Student: The target is an archaeal HisA/HisF family protein: MIIIPVMDIKSGIVVHAKAGDRKKYGPINSVLTASTNPIEVANEFKKLGARELYIADLDAIEKRCSNLGLVSEIKKLGFDILLDSGISIARDAKDLSDVGDVVVGTETLKSLDELAKMTAMCEIVLSIDFKGDNLLTRMDEFVGLGAKDIIKIFSSYDIKKIIYLDLKRVGTSCGMVEERIEKMVRSTSIPLLVGGGINDISDIRRMEKIGVSGVLVATAIHNGKITKEDIHSFKSQR

The starting minibinder is: MDPADEGLSPEERFDRRFELALEARGNKRLTVEQQRELLRQYAEDRGLLGEKAPPAASPEEYAQRRADAL

Predicted structure:
Amino acid sequence: MIIIPVMDIKSGIVVHAKAGDRKKYGPINSVLTASTNPIEVANEFKKLGARELYIADLDAIEKRCSNLGLVSEIKKLGFDILLDSGISIARDAKDLSDVGDVVVGTETLKSLDELAKMTAMCEIVLSIDFKGDNLLTRMDEFVGLGAKDIIKIFSSYDIKKIIYLDLKRVGTSCGMVEERIEKMVRSTSIPLLVGGGINDISDIRRMEKIGVSGVLVATAIHNGKITKEDIHSFKSQR
Amino acid sequence: MDPADEGLSPEERFDRRFELALEARGNKRLTVEQQRELLRQYAEDRGLLGEKAPPAASPEEYAQRRADAL
């Protein structure tokens, strides 16, 4: 079980989404540091023992600019980077692959042809994006598919990791989501990560029990619910 | 309808067709076109043939959704 901190970058600082308020972000509020500088926040994650980092480049996602230089500096701290820049087509993946593994979400992926091209070019992390029971996708052929069938199709591609991304608010359908995740884990040999719905160490222990390889965590690290001791408890299992 | 599909759920039919297609290719990866055909047949079995994906979210909506979830 690997705990992967999440860093959202907008306008040169680390931000977080404000609860219940769309299109609003604020500077990160963290027990780790008073700083919003991405390098300083990344160093605090390194002190916690993290070796992997998920970065959402919100400026790139929102089509304003790119933070590749900043991501490169964070990589130089010794992180393996999972980089989400909201890409849709293989042409957009090349520059990102220089600084990390390239995240593509089912919500933004244009076609299976584009996915095939991406996997031939670079290391791809596929995010399977769910809102409740619904896969978020632009691809008509995927409408109405269940998670098990979706994972079967995508497992035929040379994908480094799969993210199950739960876009629904945490705790409203835990048992059904966990059953879905378990079915996905059993349907593929690709390492499966889970994002969304991780509030404390007990959530992570449940994911580990069903065979999840890693979790994406932001809020629970910054509010202190997941500590350095919690993270190290997984490293001692081997 | 293939008689071997009789009595199977749409999900069971998809699984069977997927495995048969893999076997026919010597367990090599299916082409994108073969995958689309399997997905089309699955949509047909579920009465979803011709359903379209909703319009893409704006970049701002996409970014906000993921930031909220993580």

Every structure and effect on binding here comes from computation, not experiment.

The first trial makes binder substitutions R46T, Y62N and L70M. On the target, R46 hydrogen-bonds to the G144 backbone, Y62 rests against I61, G86, E107 and T108, and L70 sits among V6, L165, G195 and L216. Can I order this without worrying about losing binding?

Tutor: No, predicted binding drops. T46 loses its hold, N62 trades broad packing for a hydrogen bond to target E107, and M70 keeps only some of leucine's partners while adding Y54 and T219. The shorter side chains probably cost more than methionine recovers.

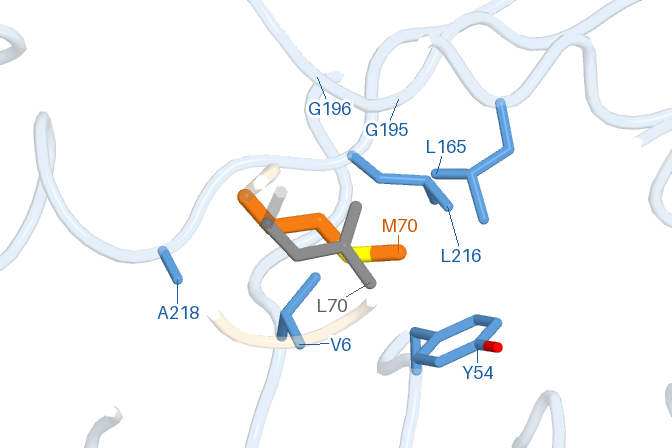
L70M near target V6, Y54 and L216, with the old side chain gray, the new orange and target residues blue. In every panel, a dashed line is a polar contact in that particular model; the text goes by what most predictions agree on, which may be fewer bonds.

Student: Binder R29 touches target S156 and Y157, L39 nestles among E141, F142, L145 and I153, and Q64 meets R22, K23 and Y25. If R29L, L39W and Q64D were the only differences from the running best, would binding remain the same?

Tutor: No, it is predicted to fall sharply, with no reliable placement for the binder. Tryptophan may crowd its hydrophobic site, and aspartate may be too short to reach the target's backbone.

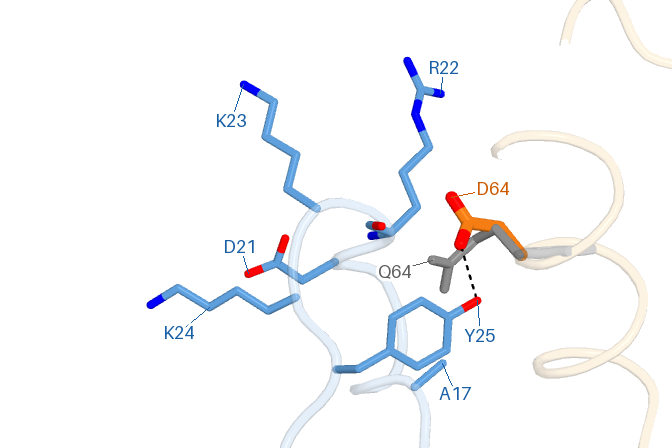
Q64D beside target R22, K23 and Y25.

Student: Binder K52 grazes target D140 and V143, A63 touches Y25, I61 and E62, and Q64 hydrogen-bonds to the K23 backbone. Do K52L, A63Y and Q64W do anything to binding at all?

Tutor: Yes, they greatly weaken it in the model, and no dependable complex emerges. Neighboring aromatic rings may not fit where this helix meets the target.

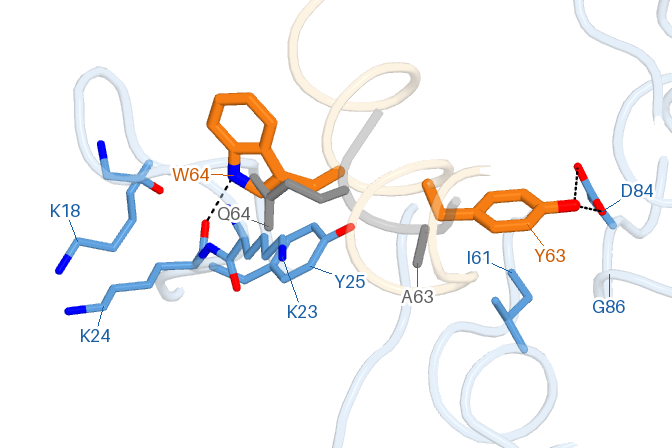
Q64W and A63Y near target K23, Y25 and I61.

Student: Binder E11 brushes target D149, R29 bonds to the S156 backbone, and Q35 lies against I153 and hydrogen-bonds to S156 and Y157. Could you estimate whether E11Y, R29V and Q35Y strengthen, weaken or preserve binding?

Tutor: They weaken it greatly, by this estimate, leaving the arrangement uncertain. Valine cannot make arginine's side-chain hydrogen bond, and tyrosine may be too bulky at 35.

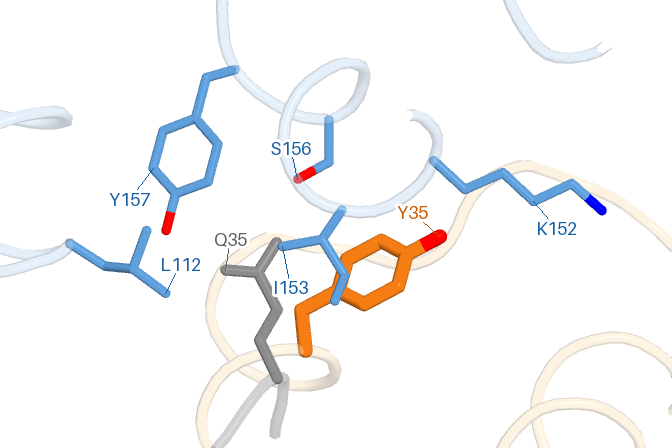
Q35Y near target I153, S156 and Y157.

Student: Binder D15 forms salt bridges with target K148 and K152, while A63 and A67 both touch Y25. Determine whether binding rises after D15Y, A63W and A67R.

Tutor: No, computed binding falls steeply, and the binder finds no convincing position. Losing the salt bridges could hurt, as could forcing large side chains into spaces suited to alanine.

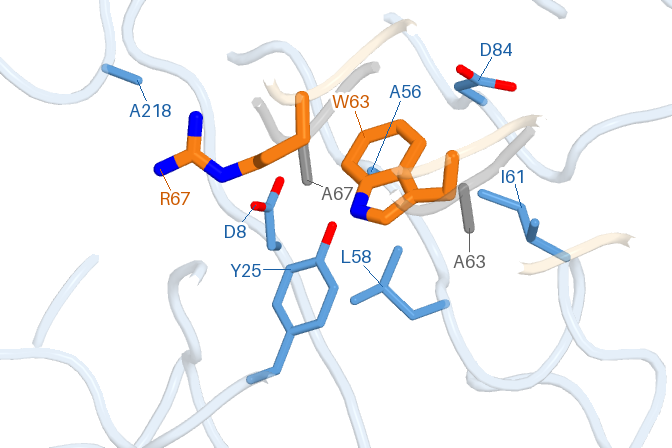
A63W and A67R near target D8, Y25 and I61.

Student: Binder F14 leans on target D149 and I153, V32 on L112 and D113, and E51 skims D140 and V143. Classify the F14Q, V32T, E51K variant as affinity-enhancing, affinity-reducing or neutral.

Tutor: Affinity-reducing, as predicted. Q14 disengages, T32 loses target L112, and K51 rests on V143. Binder R46 also loses its hydrogen bond. Making 14 and 32 polar likely sacrifices useful hydrophobic contact.

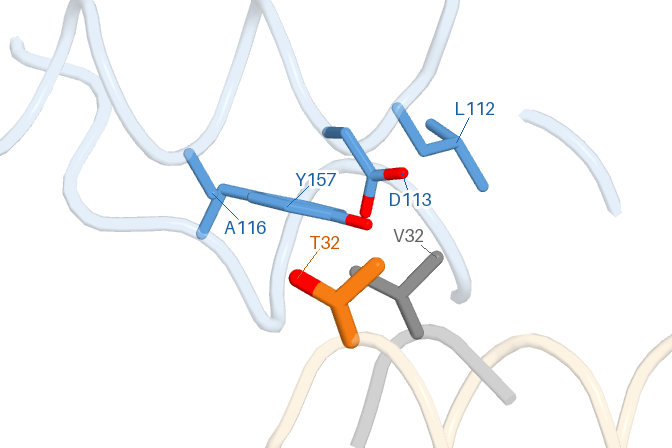
V32T beside target L112 and D113.

Student: Binder E11 lies near target D149, D15 pairs with K148 and K152, and Q64 contacts R22, K23 and Y25. Is E11K, D15W and Q64G a safe order for keeping binding?

Tutor: No, expect weaker binding. K11 stays peripheral. W15 contacts target D149 and K152 without salt bridges, and G64 keeps only its backbone hydrogen bond to Y25. The lost charge pairing and missing side chain are both plausible causes.

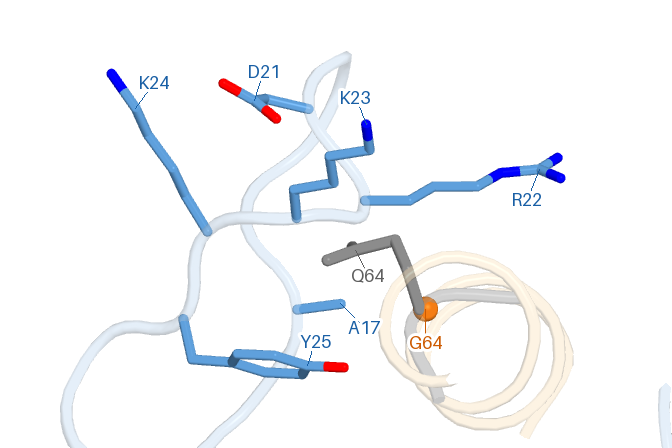
Q64G near target R22, K23 and Y25.

Student: Binder F14 covers target I153, N27 has no lasting partner, and R29 touches S156 and Y157. With only F14R, N27G and R29P changed, would binding stay the same?

Tutor: No, a large decrease is predicted, with no trustworthy binding geometry. Arginine puts charge against a hydrophobic residue, while glycine and proline could reshape the binder's loop.

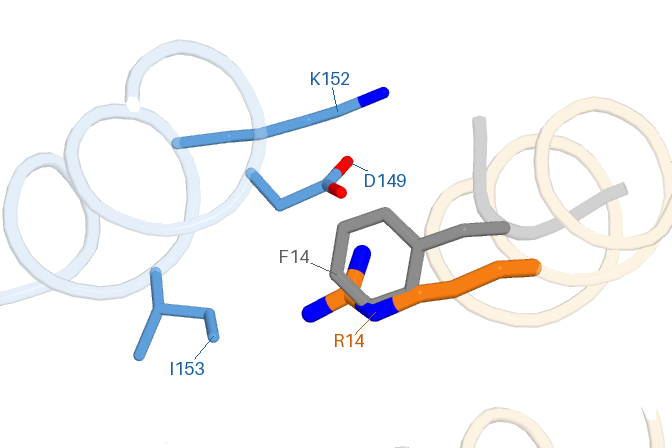
F14R beside target D149, K152 and I153.

Student: Binder L39 sits against target F142, L145 and I153, E61 has no stable contact, and Q64 lies along R22 and Y25. Do L39R, E61Y and Q64Y affect binding at all?

Tutor: Yes, modelled binding is much weaker, and the complex is poorly defined. Burying a charge at 39 is probably costly, and a ring at 64 is again suspect.

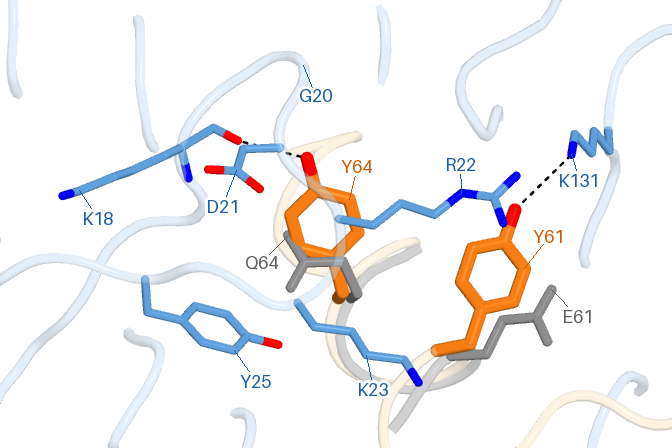
Q64Y and E61Y near target R22, K23 and Y25.

Student: Binder E51 glances off target D140 and V143, and P59 touches E62 and K63. R66 forms salt bridges with the target's D84 and D129 and hydrogen bonds with Y54 and S127. What is your best estimate for E51F, P59L and R66A?

Tutor: Much weaker binding, by this estimate, with no clear docking position. Alanine cannot supply arginine's polar network, which makes it the leading suspect.

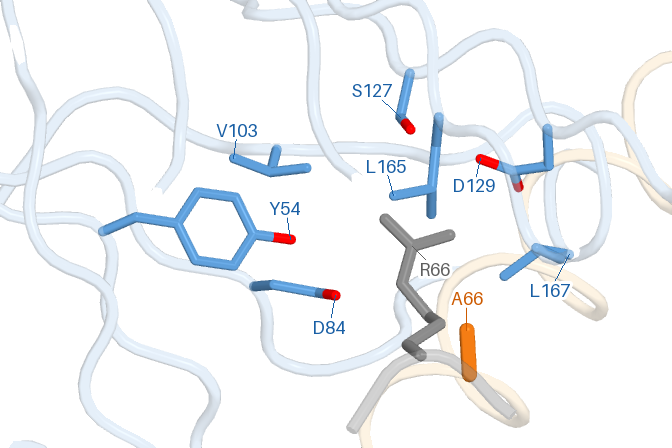
R66A, overlaid on the earlier design's pose, near target Y54, D84 and D129.

Student: Binder F18 lies on target K152 and I153, R36 pairs with D113 and E141, and L39 contacts F142 and L145. Does binding rise after F18Y, R36F and L39W?

Tutor: No, it falls heavily in the prediction, and the binder's placement is unresolved. Phenylalanine cannot form salt bridges, and tryptophan may again overfill the site at 39.

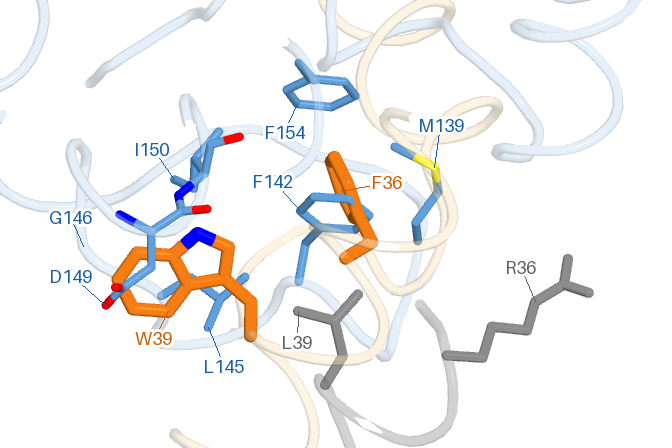
L39W and R36F, overlaid on the earlier design's pose, near target F142 and L145.

Student: Binder K52 lightly touches target D140 and V143, R66 bridges D84 and D129, and D68 brushes A17 and K18. How would you classify K52D, R66M and D68E?

Tutor: Strongly affinity-reducing, in the model. The binder shifts, and none of the new residues holds a contact. Methionine is long but uncharged, so together with the alanine variant this suggests the acidic site needs positive charge.

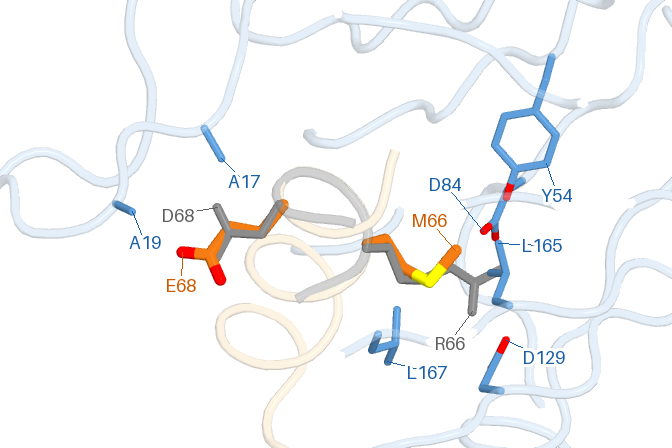
R66M and D68E near target A17, D84 and D129.

Student: Binder R29 and Q35 both contact target S156 and Y157, and Q64 bonds to the K23 backbone. Can I order R29W, Q35S and Q64R without risking binding?

Tutor: Yes, predicted binding improves, and this replaces the starting design as the running best. W29 spreads across target S156, Y157 and D158, and S35 keeps the hydrogen bond to Y157. Binder L30 gains a backbone bond to S156, though E19 loses its salt bridge to K152.

R64 hydrogen-bonds to the backbone of target K18, D21, R22 and K24. That loop is rich in positive side chains, but its carbonyl oxygens probably suit arginine's long reach and many donors. Since the substitutions come together, none earns sole credit.

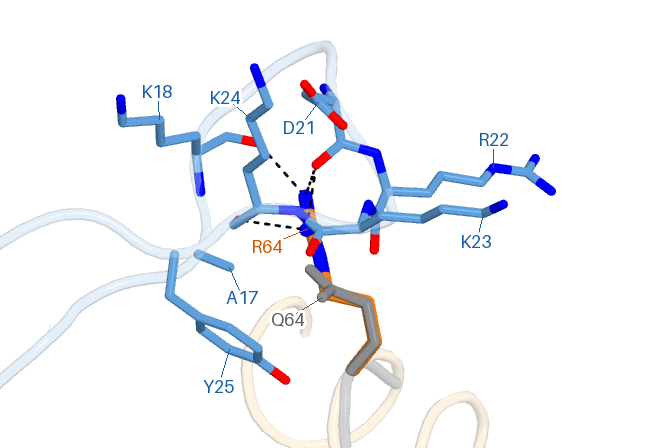
Q64R beside target K18, D21, R22 and K24.

Student: In that design, binder R46 bonds to target G144, L48 grazes V143 and G144, and A63 touches I61. Would R46Q, L48E and A63E leave binding unchanged?

Tutor: No, the computed decrease is large. Q46 loses the hydrogen bond and E48 disengages. E63 adds contacts, including target L58, but sits near the target's E62, where repulsion may outweigh them. Binder W29 also loses target Y157 and D158.

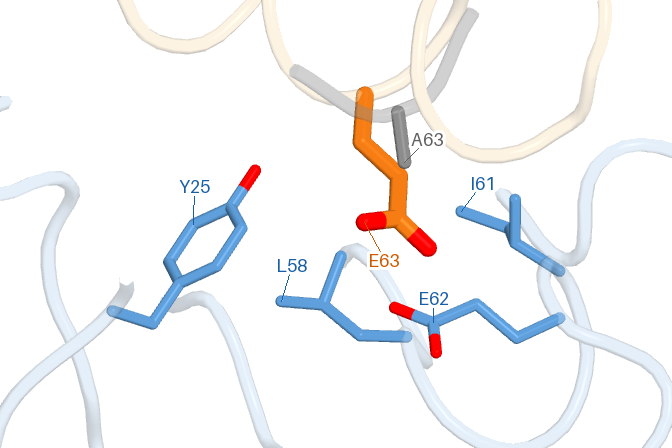
A63E near target L58, I61 and E62.

Student: Binder S35 hydrogen-bonds to target Y157, A56 just reaches R138, and P59 touches K63. Do S35M, A56Y and P59Y do anything to binding?

Tutor: Yes, they are predicted to weaken it. M35 exchanges the hydrogen bond for packing on target I153 and S156, Y56 reaches E107 and T108, and Y59 stays on K63. Binder D15 loses target K152, and W29 loses Y157. Contacts shift both ways and don't clearly explain the drop.

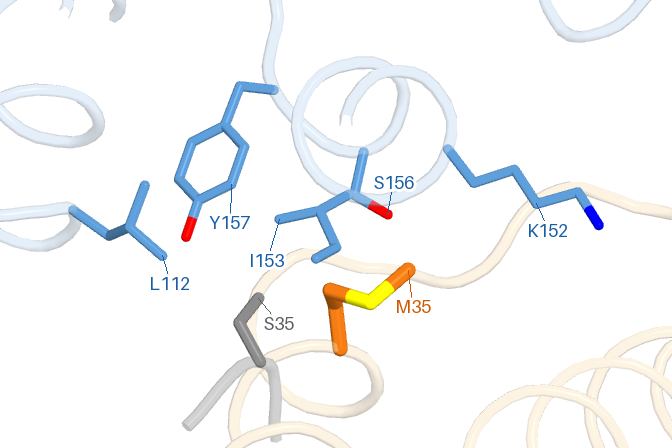
S35M near target I153, S156 and Y157.

Student: Binder S35 bonds to target Y157, A53 contacts R138 and D140, and R64 grips the loop around R22. Would you estimate that S35L, A53Y and R64F strengthen, weaken or preserve binding?

Tutor: They weaken it severely, by this estimate, and no credible complex forms. Phenylalanine's ring offers no hydrogen-bond donors to that loop, and leucine has none for Y157.

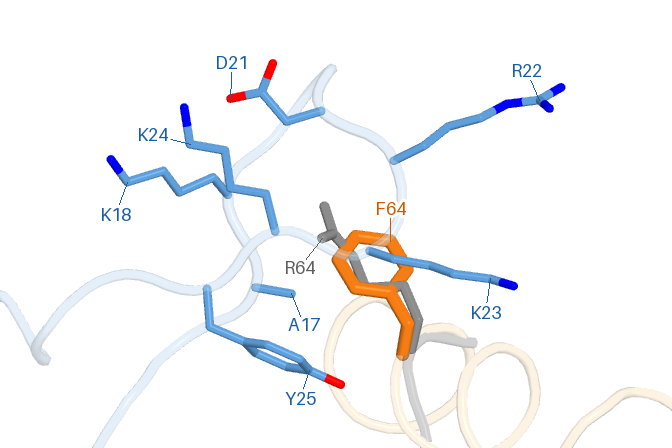
R64F near target K18, D21 and R22.

Student: Binder L22 has no persistent contact, L39 sits among target E141, F142, L145 and I153, and E51 touches V143. Determine whether binding rises after L22M, L39I and E51K.

Tutor: Yes, it rises in the prediction, so all three are kept. M22 reaches target S156, I39 retains its partners except L145, and K51 stays on V143. Methionine may extend the interface while isoleucine preserves the hydrophobic fit. E51K also appears in a weaker variant, so its own contribution is unclear.

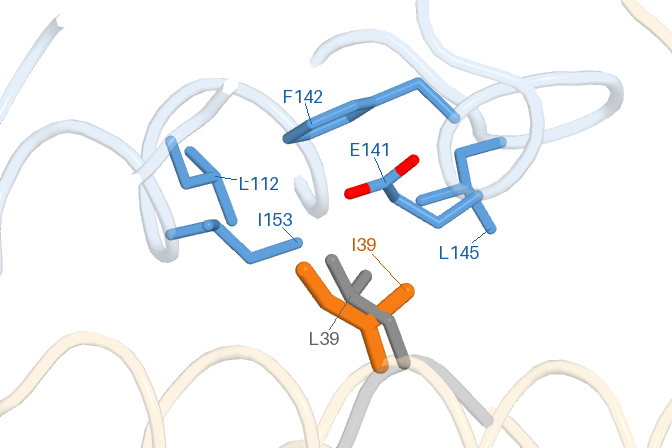
L39I near target E141, F142 and I153.

Student: Which design is best overall?

Tutor: This one, with L22M, R29W, Q35S, L39I, E51K and Q64R. It has a confidently modelled interface and far better predicted binding than the start: MDPADEGLSPEERFDRRFELAMEARGNKWLTVEQSRELIRQYAEDRGLLGKKAPPAASPEEYARRRADAL

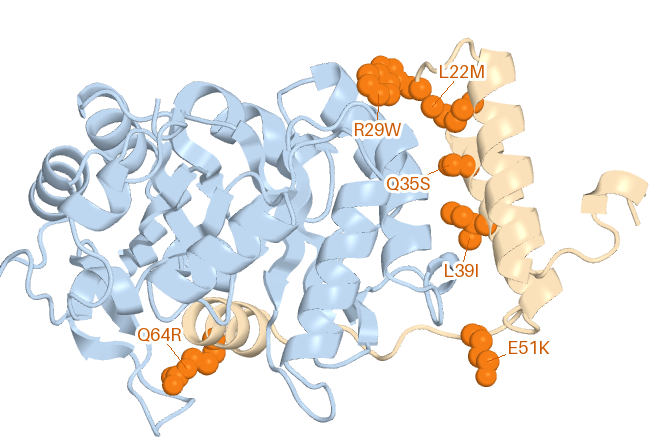
The final complex, with the target pale blue, the binder pale orange and substituted side chains as orange spheres.

Student: What does this target want from a binder?

Tutor: The predictions favor arginine at binder 66 for target D84 and D129, and at 64 for the backbone around R22. Nearby, they favor a small residue at 63, with Y62 and L70 providing packing.

Around the target's I153, they favor hydrophobic F14 and a medium aliphatic residue at 39, with V32 on target L112. Target S156 and Y157 suit binder W29 and M22, plus a small hydrogen-bonding residue at 35. Binder D15, R36 and R46 supply polar links to target K148 and K152, D113, and G144, respectively.

They disfavor rings at 63 or 64, acid at 63, bulk at 35, tryptophan or arginine at 39, and losing the charge at 66. Because every trial combines substitutions, each preference remains an inference.